Binder mutations against a DUF302 domain-containing protein

The target, a DUF302 domain-containing protein from Alphaproteobacteria: MSESLIVVVSSRPFEDTLNALVASVKHRQVEVFGIVDHAANARGAGLTLGRTTVVTFGGAKAGTPLMQAHQTLGLDLPLRVLVYETGEGQVRIAYREPRDILAGQGVAPDAFPSVGGMSAMLAAVSAEAPAGSPNRRRAPRQSSNRNG

The starting design, a 77-residue minibinder: SNEPPKFRVESEEELERTIEEFLAAYGNPELIEEEPLDGFIYTLYEDKDGNQIAIYRYYDEDTELYIAEVELISADQ

Modelled complex:
Amino acid sequence: MSESLIVVVSSRPFEDTLNALVASVKHRQVEVFGIVDHAANARGAGLTLGRTTVVTFGGAKAGTPLMQAHQTLGLDLPLRVLVYETGEGQVRIAYREPRDILAGQGVAPDAFPSVGGMSAMLAAVSAEAPAGSPNRRRAPRQSSNRNG
Amino acid sequence: SNEPPKFRVESEEELERTIEEFLAAYGNPELIEEEPLDGFIYTLYEDKDGNQIAIYRYYDEDTELYIAEVELISADQ
Repeated sequence: MSESLIVVVSSRPFEDTLNALVASVKHRQVEVFGIVDHAANARGAGLTLGRTTVVTFGGAKAGTPLMQAHQTLGLDLPLRVLVYETGEGQVRIAYREPRDILAGQGVAPDAFPSVGGMSAMLAAVSAEAPAGSPNRRRAPRQSSNRNG
Repeated sequence: SNEPPKFRVESEEELERTIEEFLAAYGNPELIEEEPLDGFIYTLYEDKDGNQIAIYRYYDEDTELYIAEVELISADQ
């Protein structure tokens, strides 16, 4: 469970996906605490790494009750989302489900109301960033179900 | 972008949980249509303002991953 990642494939370029993710978080009144650019760090060390960027975000109101009850959760908070580009050029967003993070420390996930909100927010921002503007589509696909 | 975003997870349980959390972020819209189609399941949800979410879910045998493609559809279009 704690090894599993939720991955969202983006058809948008890396920078567009990253910027839209950050904007989506800020639209929800959530603070972005930091951005770690692993590719830039790799270049500083004389190494090469495809684009790999971690965005950390959260708020004290959501995280503090968790850490008051289980201070070791400070290792896993604030929430983190990874935006990366594979060797084949595919842009992806990845994150761990907060319920799995809690379960990995032996914490019952349903004991804290903010955990559901964290899970919902991660799913939303991860899908919004690659989606762009919503479109109206009514008809189901009729062909062989191939999708990009 | 022309392609909808795709959730990719390793188990059906995780996919169902991810979809539930995604829908919760949009106020748990009402399921108004569900159809098994050729190779996937289509579901359509609608909130009280007419905004819709379309979800195409399937298992990809080549990657052995469970996939949910999501489309956000604005009522004001």

The binder's first strand pairs with a target strand at V7 and V9. Its first helix lies against an alanine-rich target helix (A120 to A127), with target I6, R99 and D100 nearby. Its later strands meet the target's arginine-rich loop from P134 to R141.

All structures and outcomes here come from computation, not experiment. Each candidate is made from and compared with the template, the best design so far.

Q: Binder Y26, in the first helix, rests against target A124 and hydrogen-bonds to E128. True or false: Y26F weakens predicted binding.

A: True. The candidate cannot be placed reliably on the target. Phenylalanine lacks only the hydroxyl, so the bond to E128 probably matters.

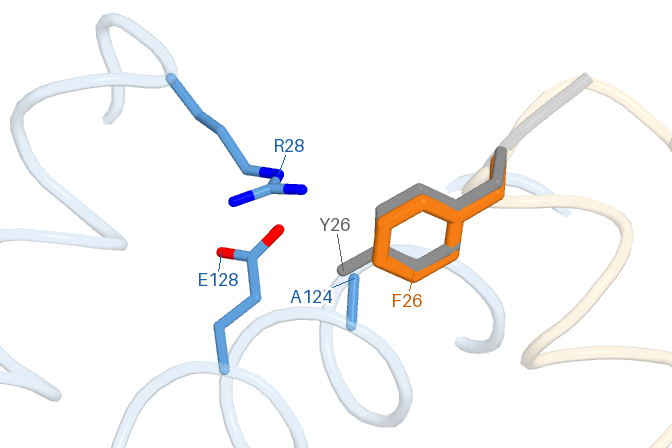
Y26F beside target R28, A124 and E128, with the old side chain gray, the new one orange and target residues blue. Here and below, any dashes link polar atoms that lie close in one sampled model; the discussion ignores those that don't recur across predictions.

Q: Binder L72, in the fifth strand, touches target P134 and shares a backbone hydrogen bond with N135. Is L72F worth making?

A: Probably not; binding is predicted to fall. No dependable arrangement emerges, though the larger, stiffer ring may fit poorly here.

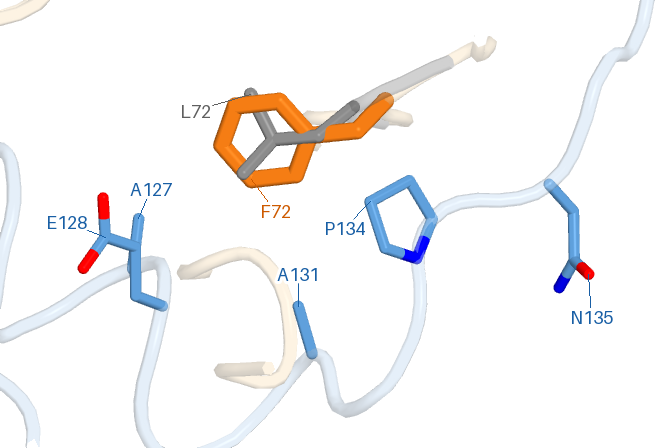
L72F laid onto the template's pose, near target A127, P134 and N135.

Q: In the binder's third strand, F40 grazes target R141 and Y42 lies against target P140. Is F40Y with Y42L better, worse or the same as the template?

A: Worse, by prediction. The complex is too uncertain for contacts to explain why, and neither mutation can be blamed alone.

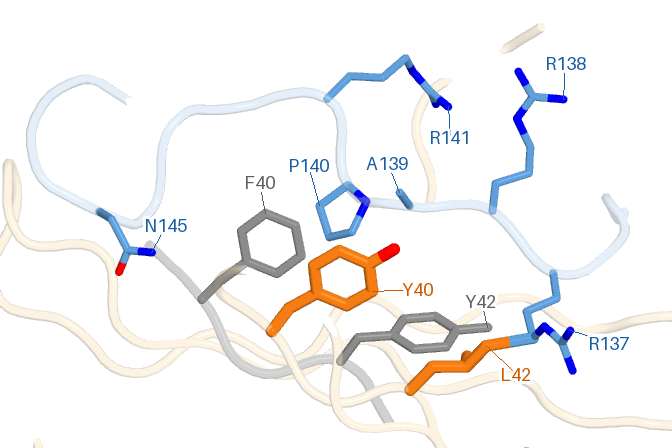
F40Y and Y42L near target P140 and R141.

Q: Binder F7, in the first strand, nestles among target I6, V8, A123 and A127, while binder L72 touches target P134. Would F7V with L72N bind any differently?

A: Yes, more weakly in the model, with no convincing placement. Valine may underfill the space between target strand and helix, and asparagine gives up a nonpolar surface, but their effects cannot be separated.

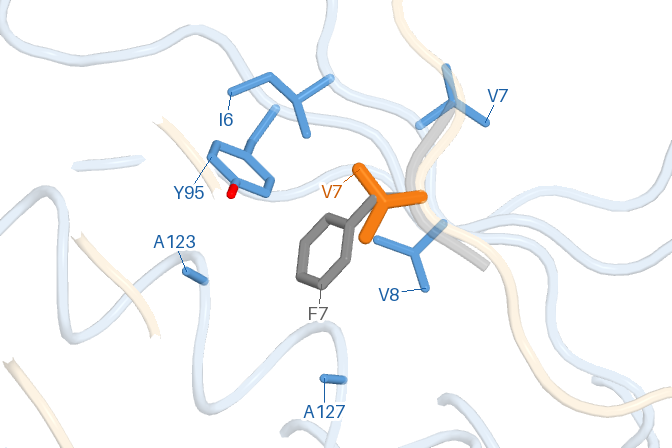
F7V laid onto the template's pose, among target I6, V8, A123 and A127.

Q: Binder K6, in the first strand, pairs through its backbone with target V9. True or false: K6G makes a weaker binder.

A: True, as computed, and the binding geometry is uncertain. Glycine can form the same backbone bond, but its flexibility probably unsettles the strand.

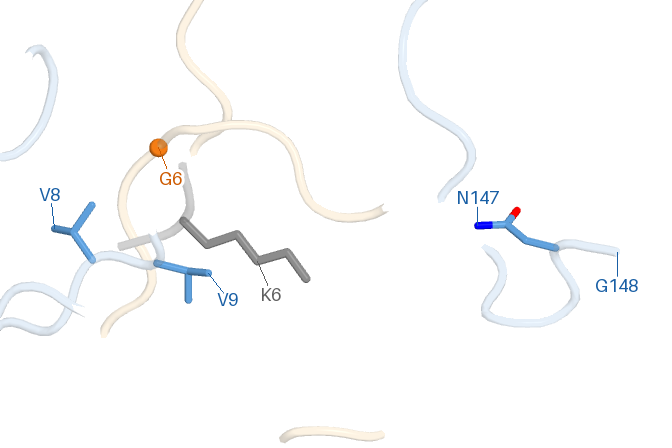
K6G beside target V8 and V9.

Q: Binder Y56, in the fourth strand, leans on target R141. Is Y56Q worth it?

A: Probably not; weaker binding is expected, and no trustworthy complex results. An aromatic ring offers arginine a broad face that glutamine may not replace. The starting design remains the template.

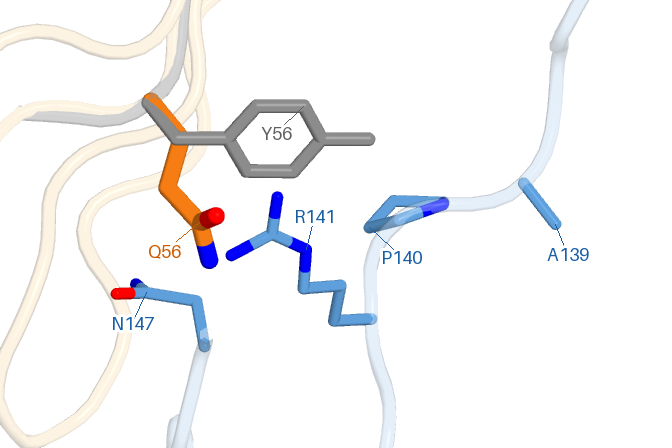
Y56Q laid onto the template's pose, near target P140 and R141.

Q: Binder E14, in the first helix, touches target I6 and sits near the similarly negative D100. Is E14R better, worse or the same?

A: Far better, by prediction, and it becomes the template. R14 forms a salt bridge with target D100, while binder R17 loses its own. Turning repulsion into attraction probably explains the gain.

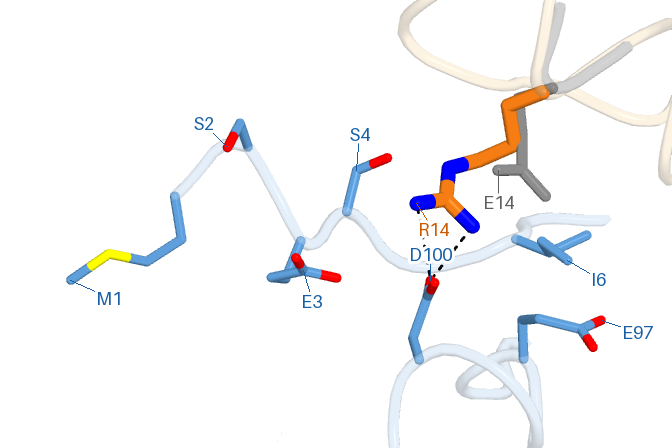
E14R near target S4, I6, E97 and D100.

Q: Binder E21, further along that helix, forms a salt bridge with target R99 and touches S119. Would E21S change binding?

A: Yes, stronger binding is predicted, and the mutation is carried forward. S21 keeps the S119 contact without the bridge, and binder Y26 regains contact with target A124. A smaller residue may let the helices settle together better.

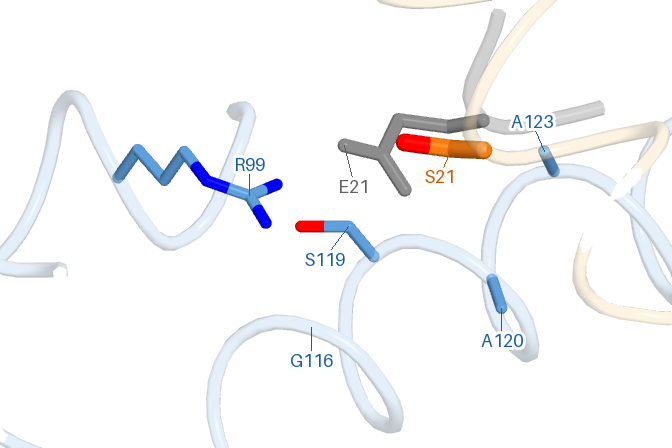
E21S near target R99, S119 and A120.

Q: In the first helix, binder R14 touches target S4 and bridges to D100, while binder T18 meets target I6. True or false: R14N with T18I weakens binding.

A: True, and the predicted loss is large. I18 still meets I6, but N14 has no lasting target contact. Losing the salt bridge is a likely cause, although neither mutation is tested alone.

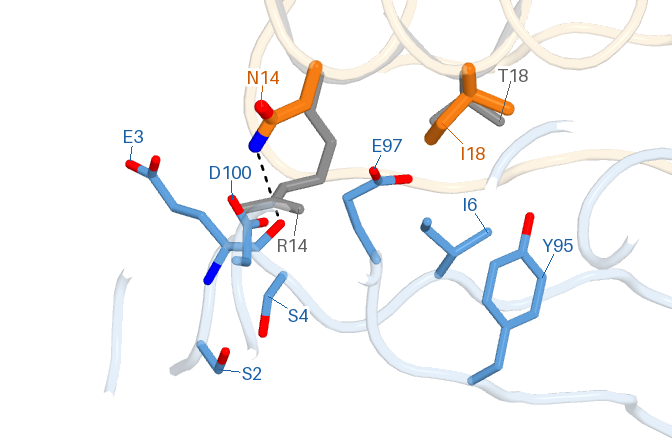
R14N and T18I near target S4, I6 and D100.

Q: Binder L37, in the second strand, only brushes target R141 and Q142. Is L37E worthwhile?

A: Not for binding; no change is expected, and the template stays. E37 merely skims target S143, suggesting that this position contributes little.

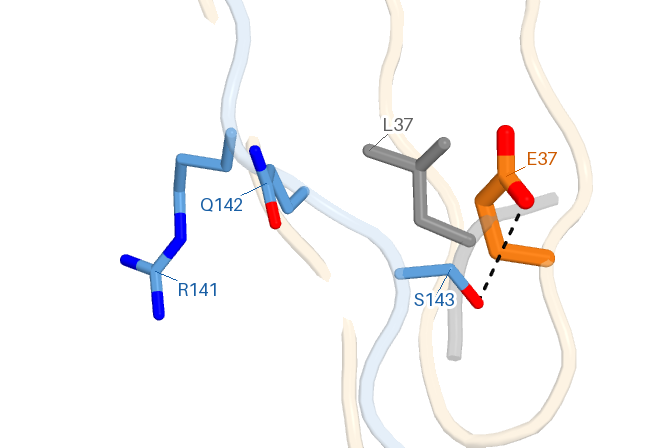
L37E near target R141, Q142 and S143.

Q: Binder K6 pairs with target V9, and binder E71, in the fifth strand, forms a salt bridge with target R138. Is K6H with E71Q better, worse or the same?

A: Worse, in the model. H6 keeps the backbone bond and lies against V9, but Q71 makes no steady contact. Binder T18, Y42 and E69 also lose their hold on target I6, P140 and R141, respectively. These scattered losses may explain the drop, but cannot be assigned to either mutation.

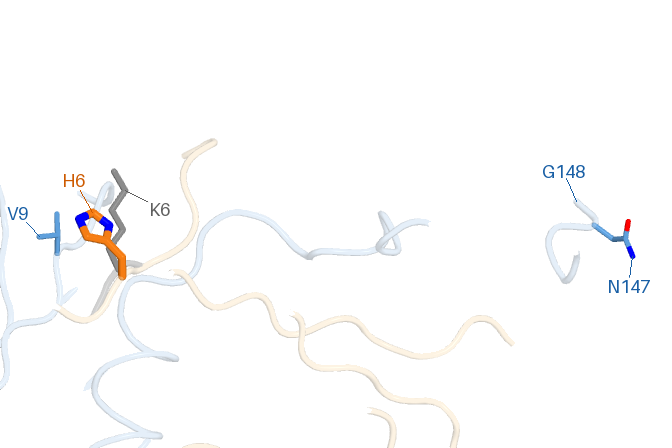
K6H near target V9, N147 and G148.

Q: Binder E71 still bridges to target R138 in the template. Would E71V bind any differently?

A: No, predicted binding is essentially unchanged, and the template stays. V71 just brushes target N135. The bridge disappears, as do binder E69's bridge to target R141 and some packing by binder Y26 and I73. These loop salt bridges seem dispensable, perhaps because water competes for the charges.

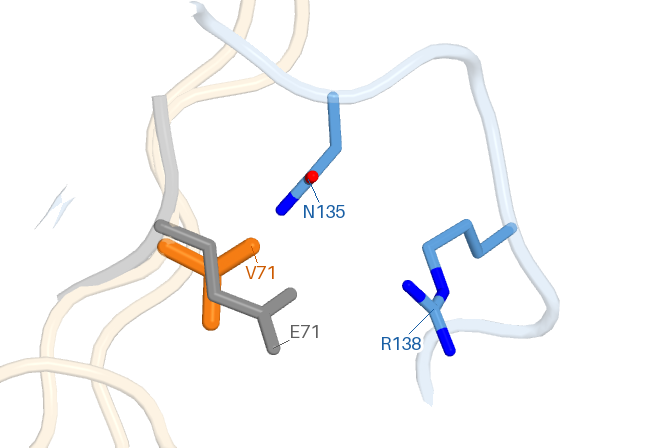
E71V near target N135 and R138.

Q: Binder F40 now rests against target R141 and R146. True or false: F40W makes a weaker binder.

A: False; computed binding barely shifts, and the mutation is not kept. W40 only grazes target S144, so the former arginine contacts probably add little.

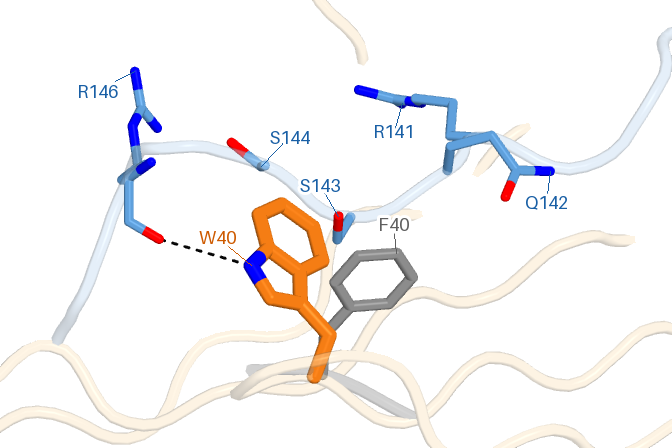
F40W near target R141, S144 and R146.

Q: Binder R8, in the first strand, pairs with the backbone of target V7, lies across target V9 and sits near the positive target R92. Is R8D worth making?

A: Probably not; binding is predicted to fall sharply. D8 keeps the backbone bond but loses the packing against V9, which binder K6 now touches. Aspartate is short and a poor strand former, which may outweigh any relief of charge repulsion.

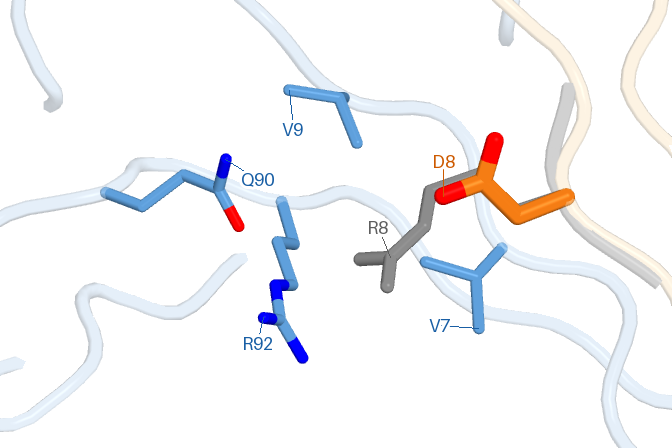
R8D near target V7, V9 and R92.

Q: Binder Q52, in the fourth strand, touches and hydrogen-bonds to target R137. Is Q52E better, worse or the same?

A: About the same, by prediction, so the template stands. E52 finds no steady partner, and binder E71 loses its bridge to target R138. Polar contacts with this loop again appear to count for little.

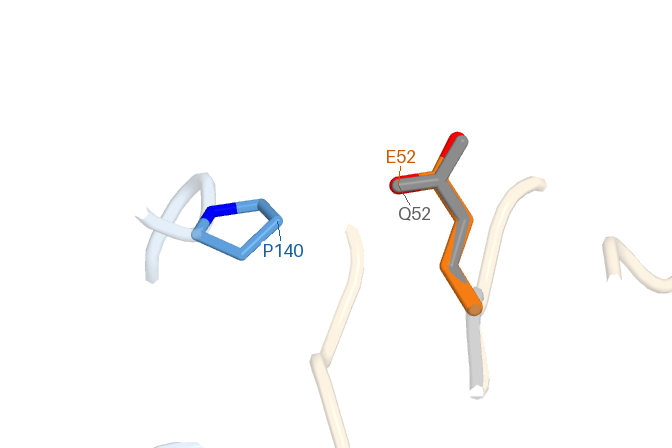
Q52E near target P140, with the old binder laid onto the new pose.

Q: Binder R8 contacts target V7 and V9 near R92, and binder F22, in the first helix, covers target A123, A124 and A127. Would R8E with F22L change binding?

A: Yes, it is predicted to strengthen, and both mutations join the template. E8 keeps the backbone bond and the V9 packing, while L22 touches only A123. Binder K6, F7 and L72 gain contacts with target V9, S126 and A127, respectively, and binder E69 and E71 lose their salt bridges. Glutamate may remove the repulsion while retaining the reach that aspartate lacks, and leucine may let its neighbors move closer, but the credit belongs to the pair.

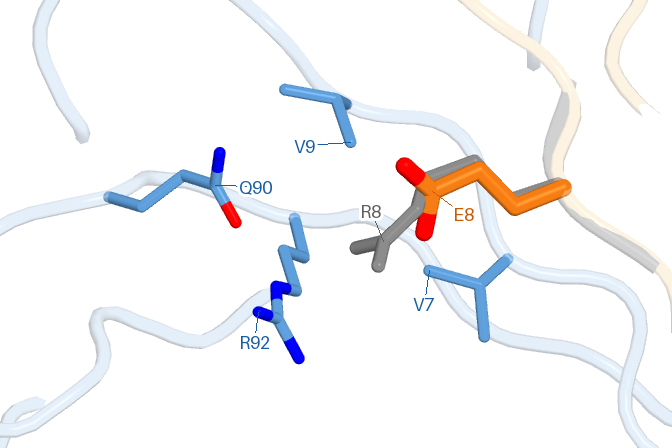
R8E near target V7, V9 and R92.

Q: Binder A24, in the first helix, lightly touches target A120, and binder F40 now has no steady contact. True or false: A24E with F40G weakens binding.

A: False; predicted binding hardly moves, and neither is kept. E24 rests against A120, G40 stays out of contact, and binder E71 gains a hydrogen bond to target N135. Both mutated positions seem peripheral.

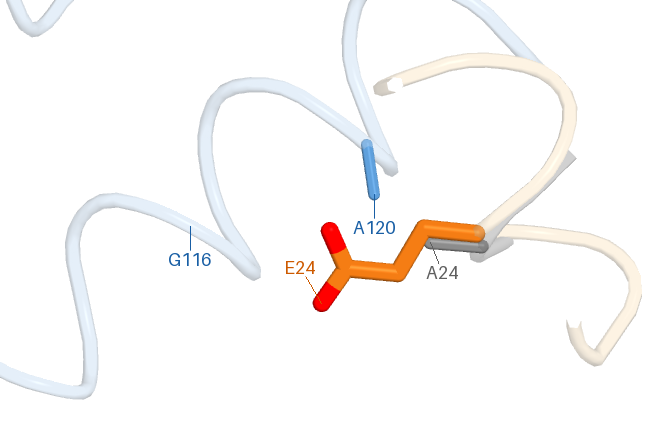
A24E near target G116 and A120.

Q: Binder Y42 now only skims target P140. Is Y42L worth making alone?

A: Not for binding; no change is expected, and the template stays. L42 sits against P140, so leucine appears an adequate substitute here. Because the template has changed, this does not establish F40Y as the cause of the earlier pair's loss.

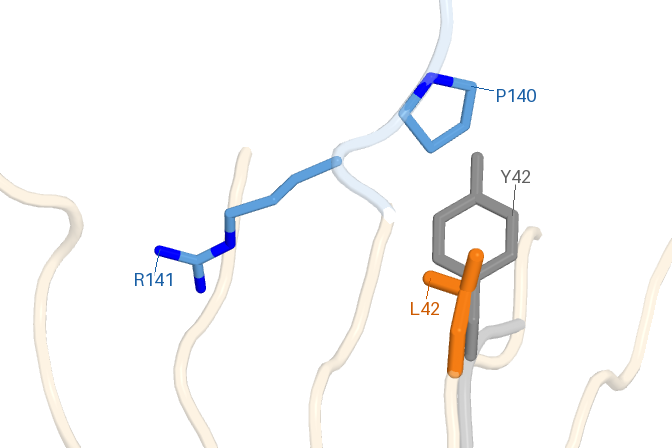
Y42L near target P140 and R141.

The best design carries R8E, E14R, E21S and F22L, and is predicted to bind far better than the start, with a confidently modelled interface: SNEPPKFEVESEERLERTIESLLAAYGNPELIEEEPLDGFIYTLYEDKDGNQIAIYRYYDEDTELYIAEVELISADQ

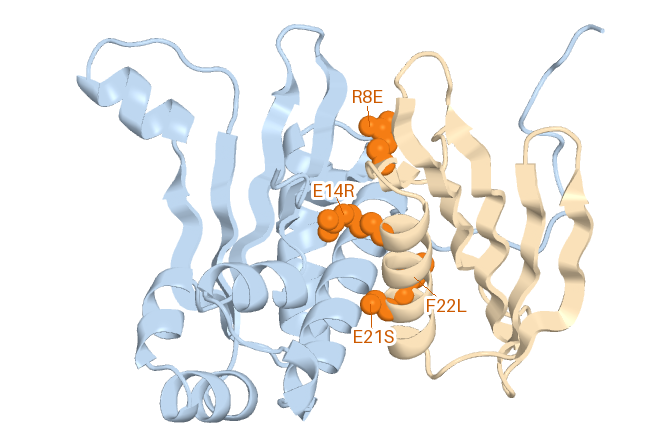
The whole final complex, with the target pale blue, the binder pale orange and side chains that differ from the start as orange spheres.

The predictions favor a binder whose first strand pairs firmly with target V7 and V9. Lysine suits binder position 6, and a large hydrophobic residue such as F7 spans the space between the target's strand and helix. Position 8 appears to need enough length to lie across target V9, with glutamate also avoiding repulsion from target R92.

On the binder's first helix, they most clearly favor arginine at 14, facing target D100. They also favor a small serine at 21, a nonpolar residue at 22 (leucine, when paired with E8) and tyrosine at 26 to hydrogen-bond with target E128. Elsewhere, binder Y56 and L72 are worth keeping.

They disfavor glycine at 6, aspartate at 8, a negative charge at 14, glutamine at 56 and phenylalanine at 26 or 72. Single mutations at 37, 40, 42, 52 and 71, facing the target's arginine-rich tail, leave predicted binding about the same, so the paired strand and first helix deserve attention first.